The target was a GNAT family acetyltransferase from Lactobacillaceae.

Target sequence: MNLEFSNAKLEDLPKIMEIERAGFNASEASTEASMSERISLLSDTFIVAKLQKEIVGFVVGPAYNKRYIDDELYEKSLPNDDNDAYQTILSIAVDPKHHGKNIGSQLLNKMVEIAKNNNRKLVTLTCLSRLIPFYEKNGFVNEGKSSSEHANETWFNMVRNV

Starting binder sequence: GIEDFVEFLQDRYGMDDDQAEELKSIMEDLKEYFEEHGPLDDEPNEEFDEILSRLRSLIREVVEDDDEFEEFEDLVFIYLFQ

A model of the two together, with the target as the first chain:
Amino acid sequence: MNLEFSNAKLEDLPKIMEIERAGFNASEASTEASMSERISLLSDTFIVAKLQKEIVGFVVGPAYNKRYIDDELYEKSLPNDDNDAYQTILSIAVDPKHHGKNIGSQLLNKMVEIAKNNNRKLVTLTCLSRLIPFYEKNGFVNEGKSSSEHANETWFNMVRNV
Amino acid sequence: GIEDFVEFLQDRYGMDDDQAEELKSIMEDLKEYFEEHGPLDDEPNEEFDEILSRLRSLIREVVEDDDEFEEFEDLVFIYLFQ
């Protein structure tokens, strides 16, 4: 029943990549190199959820000084800056084998908790239109179309105040 | 397609024709479910629990080893999401 949350470690990378690839097509999924870099530099805001020691989902994003995510954040990671007022989410994914346990919502709530504990004012992400209802029921507000054209999709900026 | 993949698993794990037909039906149901729900928006859902129970029961009929069980289940989900 109970999810356990911890900061991602490099040893988690194979399972993280398996889950990431199940949630996105090849052009949308983060590379293994990018995820490895995030584990190393963003571990304090890279959270894995576990059931009975098995990783069943994760959420990751750096601190940021802009309300909306720029595509540069997907390309290169820098260590979190304590002075940045916003928490991003760059990737969030749930293992489909463990579907139906509210893991997605719990990961979002955990990131909001981390943002609050670090005195950040909001959580910000971009999502495809079909996920807008999921984020809205989790307290995010649709703030309009993002400038991102990644994977020839239309993306929307979603923001939740902390 | 799903039929060709089921034939692959049938050969790999030694399923009879009734088991292969049931696996095809289960995989079609999983595909339809995830086309409607997606894996991230994952509130508890009796429909998914029933489909997953059918899958796991079938795999257990076919393989006794826990490592092979996990492998079989993983292959099904890998196929559906890649």

All structures and outcomes described here were predicted by a model, and none was tested experimentally.

In trial 1, H37->N + E43->L + R56->E was expected to reduce affinity greatly relative to the starting binder, which served as the template. Binder E43 had formed a salt bridge with target K137, whereas H37 and R56 had only grazed target H99 and K97, respectively. Leucine cannot keep that bridge, a possible cause, although the variant could not be placed reliably on the target.

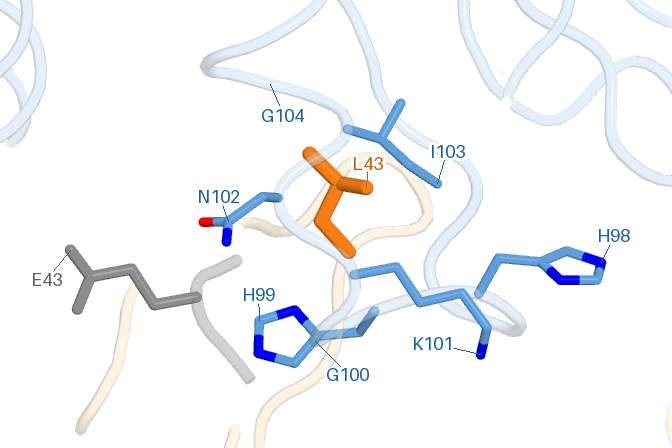
E43->L overlaid on the template pose, with the old side chain in gray, the new one in orange and target H98 to G104 in blue. Only one of the repeated predictions is pictured each time, with dashes for its possible hydrogen bonds; a bond that most other predictions lack is treated as absent in the text.

Trial 2, E43->L + F48->L + F81->I, was expected to reduce affinity sharply, and its binding mode was uncertain. Besides removing the charge paired with target K137, it replaced two binder rings: F48, which had rested on target H99, and F81, which had covered target A22 and P96. Smaller aliphatic side chains may fit these surfaces less well.

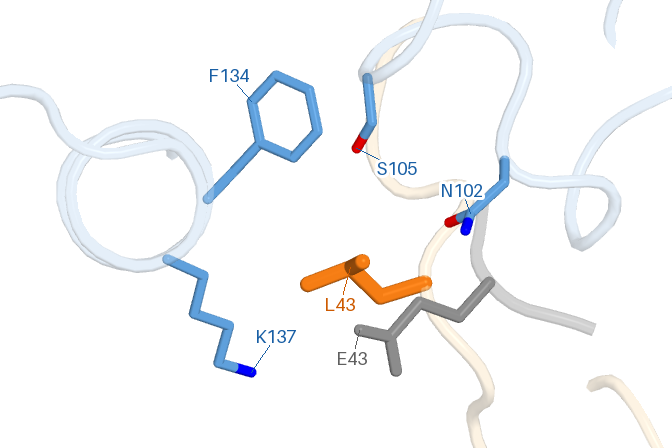
E43->L with target N102, S105, F134 and K137.

L40->M + D41->R + L52->W, in trial 3, was expected to reduce affinity substantially. In the binder loop, L40 had lain against target I92, L131 and F134, and D41 had paired with target K137; binder L52 was peripheral. No dependable complex emerged, but arginine at position 41 could plausibly repel the lysine that aspartate had attracted.

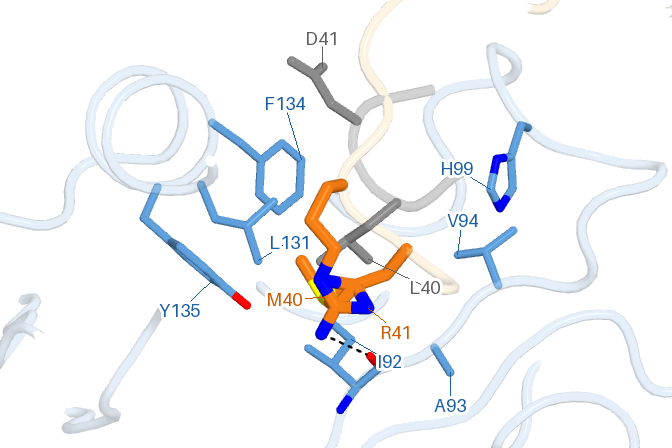
L40->M + D41->R with target I92, V94, L131 and F134.

Trial 4 introduced M15->L + P39->T + N45->S, which was expected to enhance affinity greatly and became the template. Binder T39 kept proline's contact with target P96 but lost the backbone hydrogen bond to target H99, while L15 and S45 made no persistent contact. Elsewhere, binder E35 gained contact with target F24, and binder E73 left target K97. Replacing a rigid proline may have let the loop settle, but no single mutation could be credited.

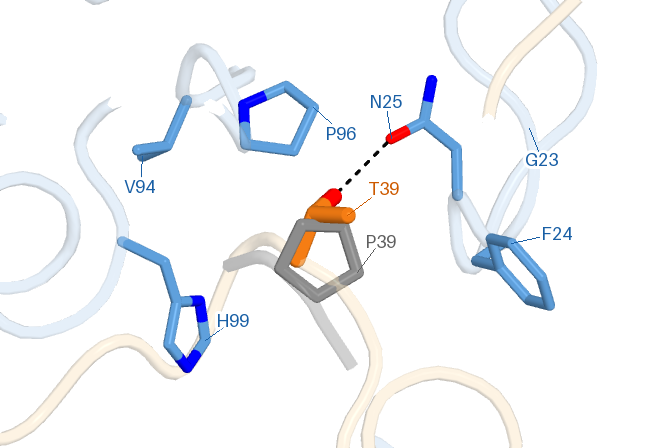
P39->T with target F24, V94, P96 and H99.

Against this template, G38->F + P44->Y + F77->Y (trial 5) was expected to reduce affinity severely. Binder G38 had skimmed target F24, H99 and R130, P44 had met target G100, and F77 had lain on target P96 and K97. The new contacts were unresolved; exchanging glycine and proline for bulky rings may have distorted the loop.

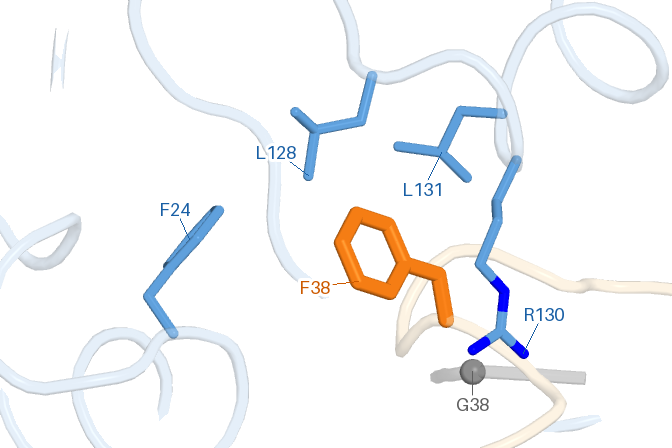
G38->F with target F24, L128, R130 and L131.

In trial 6, D42->N + F48->Q + D74->Y was expected to reduce affinity greatly and gave no reliable complex. Binder D42 had hydrogen-bonded along the target backbone from G100 to G104. A carboxylate suits a run of backbone NH groups, which neutral asparagine may satisfy less well. The accompanying mutations removed the ring beside target H99 and the acid paired with target K97.

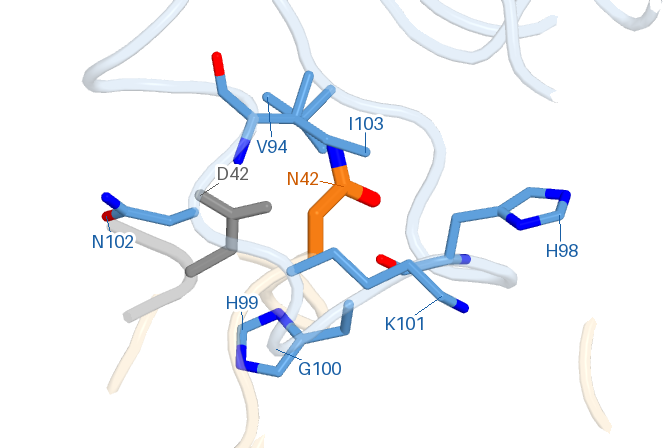
D42->N overlaid on the template pose, with target V94 and H98 to I103.

K31->V + F77->W + F81->W, tested in trial 7, was expected to reduce affinity sharply. Binder K31 had touched target F24, F77 had covered target P96 and K97, and F81 had fitted against target A22, G23, F24 and P96. Tryptophans might crowd this patch, though the variant's placement was too uncertain to tell.

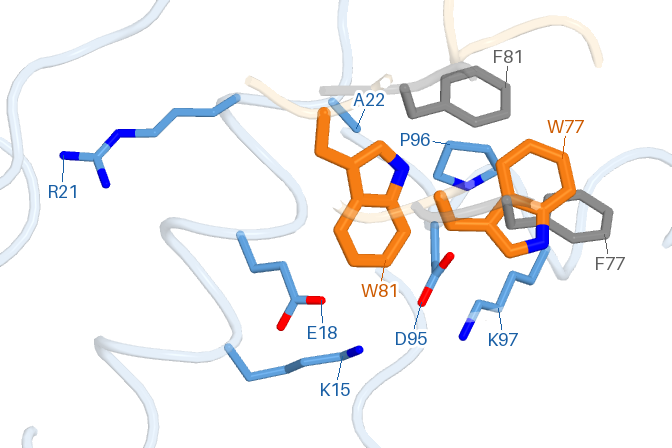
F81->W + F77->W with target E18, R21, A22, P96 and K97.

Trial 8, T39->V + F72->M + Y79->F, was expected to reduce affinity. Binder V39 retained target P96 and added target F24, but binder F34 lost its own contact with that proline. Positions 72 and 79 stayed off the interface. Swapping threonine's hydroxyl for a methyl group may have disturbed neighboring packing despite the added contact.

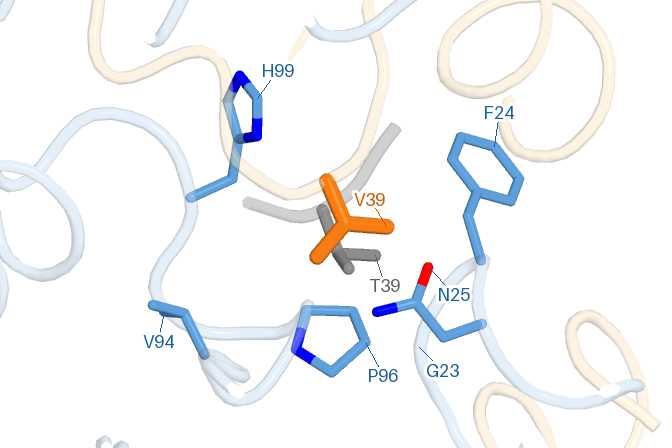
T39->V with target F24, V94, P96 and H99.

The mutations of trial 9, F48->Y + F77->K + F81->Y, were expected to reduce affinity substantially. Binder Y48 still met target H99, but K77 scarcely reached target P96 and K97, and Y81 retained only target A22. Binder I78 gained target K97, while binder F34, E35 and D74 lost target P96, F24 and K97, respectively. Poorer coverage of the target proline probably contributed.

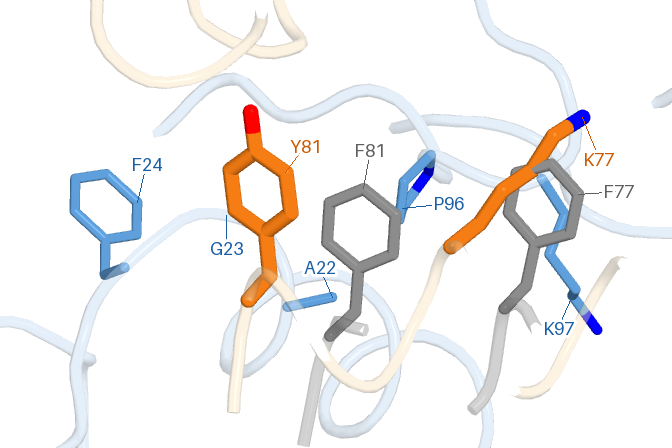
F81->Y + F77->K with target A22, G23, F24, P96 and K97.

In trial 10, E35->S + D42->S + F81->Y was expected to reduce affinity severely, with no clear binding mode. Serine is uncharged and shorter than binder D42, so it may have failed to sustain the bonds to the backbone of target N102 to G104. Binder E35 and F81, both previously against target F24, changed too, leaving the cause ambiguous.

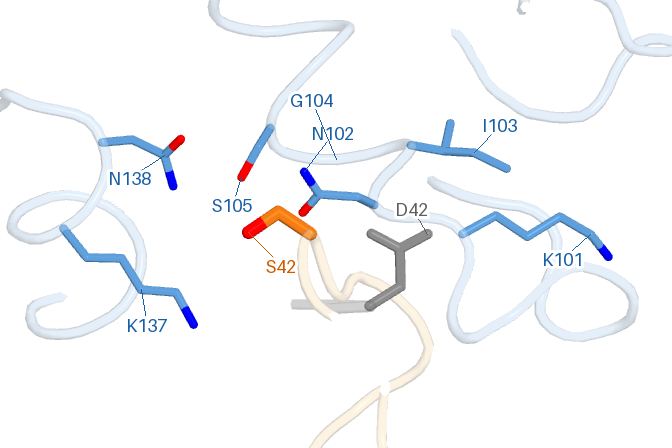
D42->S overlaid on the template pose, with target K101 to S105 and K137.

Trial 11 combined Y33->I + L80->M + F81->Q and was expected to reduce affinity greatly. Binder Y33 had both packed against and hydrogen-bonded to target H99, a dual role unavailable to isoleucine. Glutamine offered a polar amide in place of the ring on target A22 and P96, while binder L80 had been marginal. Either aromatic loss could have mattered, but the new contacts were undetermined.

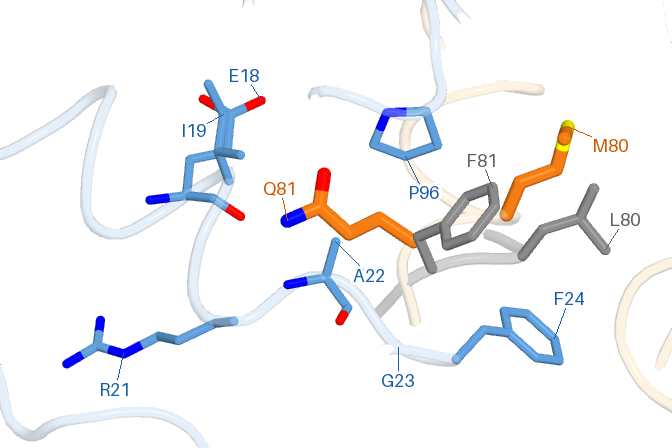
F81->Q + L80->M overlaid on the template pose, with target A22, G23, F24 and P96.

K31->A + F77->A + F81->M (trial 12) was expected to reduce affinity sharply. Neither alanine kept a stable contact, so binder position 31 released target F24 and position 77 released target P96 and K97. Binder M81 held target A22 and P96 but lost target G23 and F24. The binder shifted, suggesting that the larger side chains had helped to seat it.

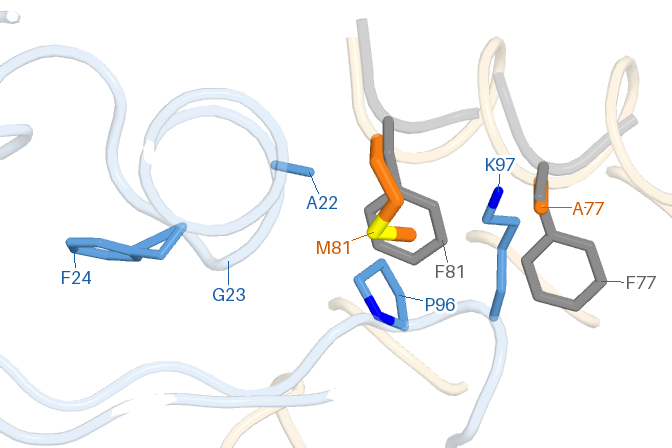
F81->M + F77->A with target A22, G23, F24, P96 and K97.

In trial 13, L40->V + F48->L + L80->F was expected to reduce affinity substantially, and the complex was poorly defined. Valine may have been too short to reach target I92 and F134 as binder L40 had. Position 48 also lost its ring against target H99, while position 80 had only brushed target F24.

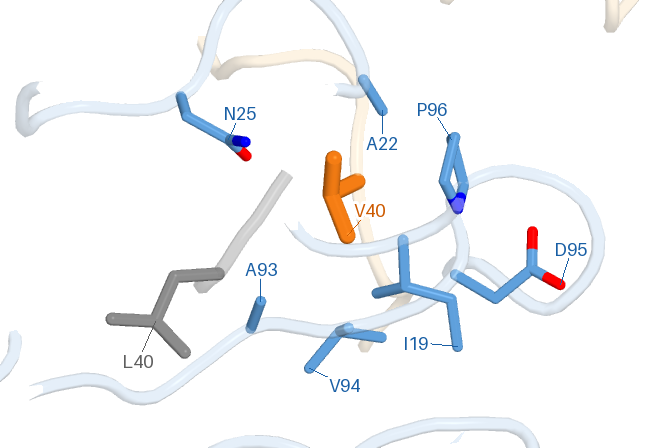
L40->V overlaid on the template pose, with target A22 and A93 to P96.

Trial 14, Y33->M + E35->M + L40->A, was expected to reduce affinity severely. It removed the binder tyrosine bonded to target H99, altered a contact with target F24 and truncated the leucine facing target I92 and F134. Lost hydrogen bonding and hydrophobic burial were plausible causes, though no trustworthy arrangement was obtained.

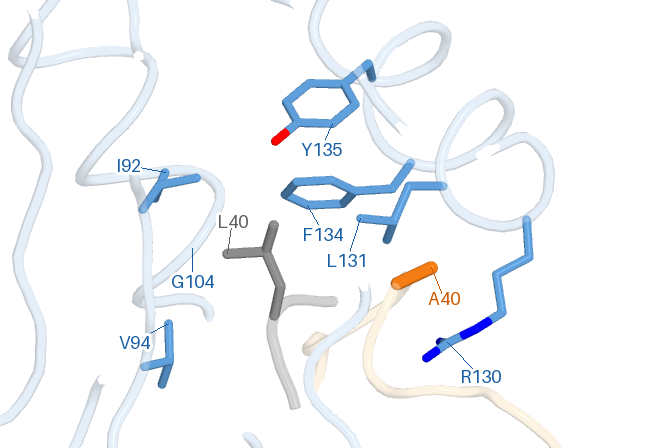
L40->A overlaid on the template pose, with target I92, V94, L131 and F134.

E35->S + D41->L + D74->S, in trial 15, was expected to reduce affinity greatly. Binder L41 lost the salt bridge to target K137, S74 replaced the bridge to target K97 with a hydrogen bond, and S35 left target F24. Although binder L40 and E73 gained target V94 and K97, binder D42 lost target G100 and I103. The acids may therefore have both complemented the lysines and positioned the loop.

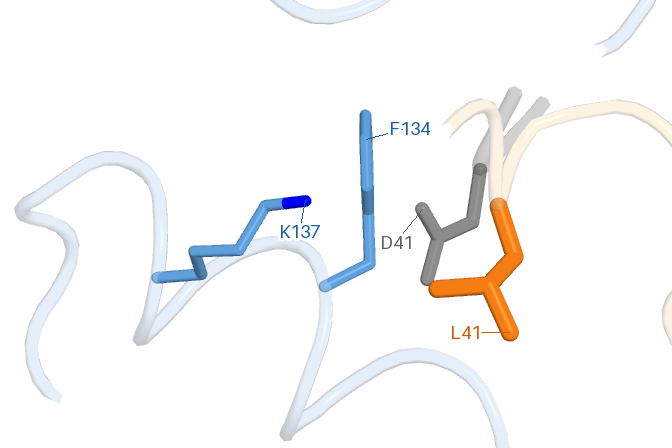
D41->L with target F134 and K137.

In trial 16, Y33->N + D74->E + F81->W was expected to reduce affinity sharply, and the variant's orientation was unresolved. Glutamate preserved the charge that had faced target K97 but lengthened the side chain. Asparagine may have fallen short of target H99, and tryptophan may have overfilled the site by target A22 and P96.

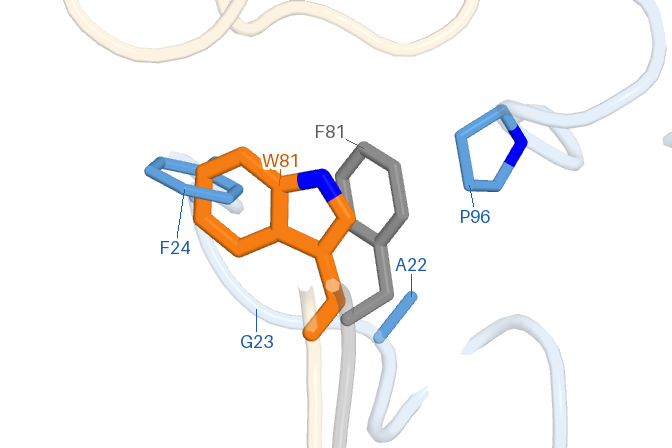
F81->W overlaid on the template pose, with target A22, G23, F24 and P96.

Trial 17, E35->K + I78->H + Y79->F, was expected to enhance affinity and became the template. Binder K35 gave up the contact with target F24, H78 came just within reach of target E18, and F79 remained off the interface. These contacts did not explain the gain. Y79->F had also appeared in trial 8, so it did not guarantee improvement.

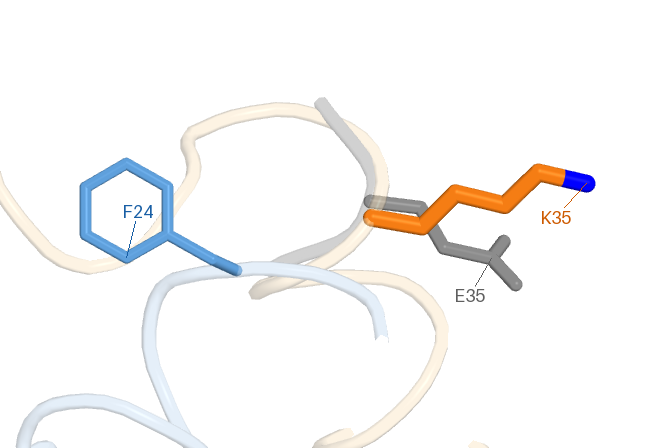
E35->K with target F24.

In trial 18, T39->A + L52->K + H78->I was expected to reduce affinity. Binder A39 still met target P96, I78 grazed target E18 as histidine had, and K52 added a hydrogen bond to the backbone of target K97. The contacts offered no clear reason for the decline.

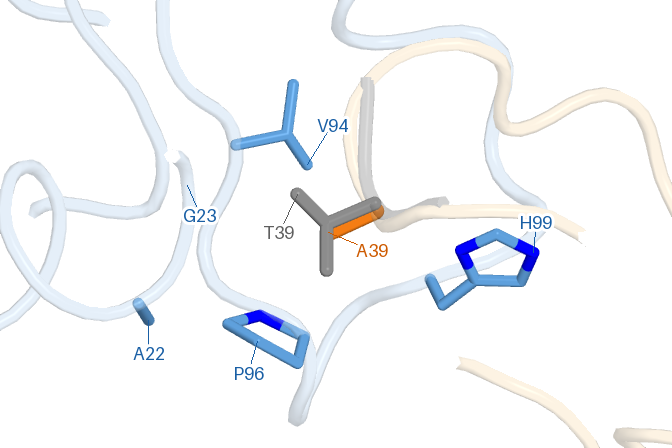
T39->A with target A22, G23, V94, P96 and H99.

The best design was the template from trial 17, carrying M15->L + E35->K + P39->T + N45->S + I78->H + Y79->F. Together these mutations were expected to enhance affinity greatly over the starting binder, and the interface was modelled with confidence.

Final binder sequence: GIEDFVEFLQDRYGLDDDQAEELKSIMEDLKEYFKEHGTLDDEPSEEFDEILSRLRSLIREVVEDDDEFEEFEDLVFHFLFQ

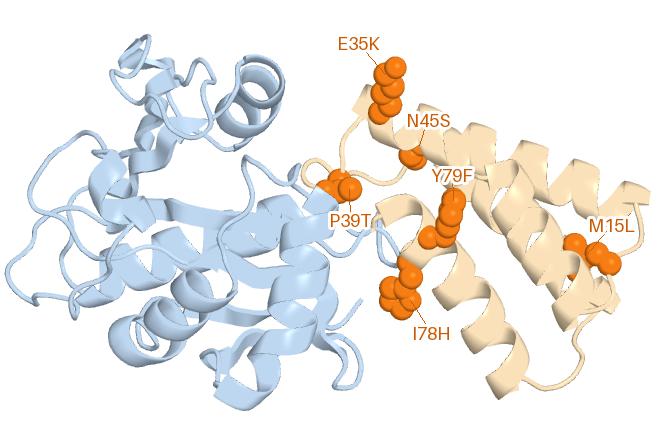
The final complex, with the target in pale blue, the binder in pale orange and side chains differing from the start as orange spheres.

Overall, the predictions favored an acidic binder loop with a hydrophobic anchor: D42 bonded to the backbone of target G100 to G104, D41 and E43 paired with target K137, and L40 lay against target I92, L131 and F134. They also favored aromatic binder residues, with Y33, F34 and F48 around target H99 and F34, F77 and F81 around target P96, supported by binder D74 opposite target K97. Threonine was the best-supported choice at binder position 39, although mutations always came in groups and every individual preference remained an inference. Predicted affinity fell in variants that neutralized these acids, shortened L40, put bulky rings at G38 and P44, or replaced F77 or F81 with larger, smaller or more polar residues. The favored designs left this core intact and varied the positions around it.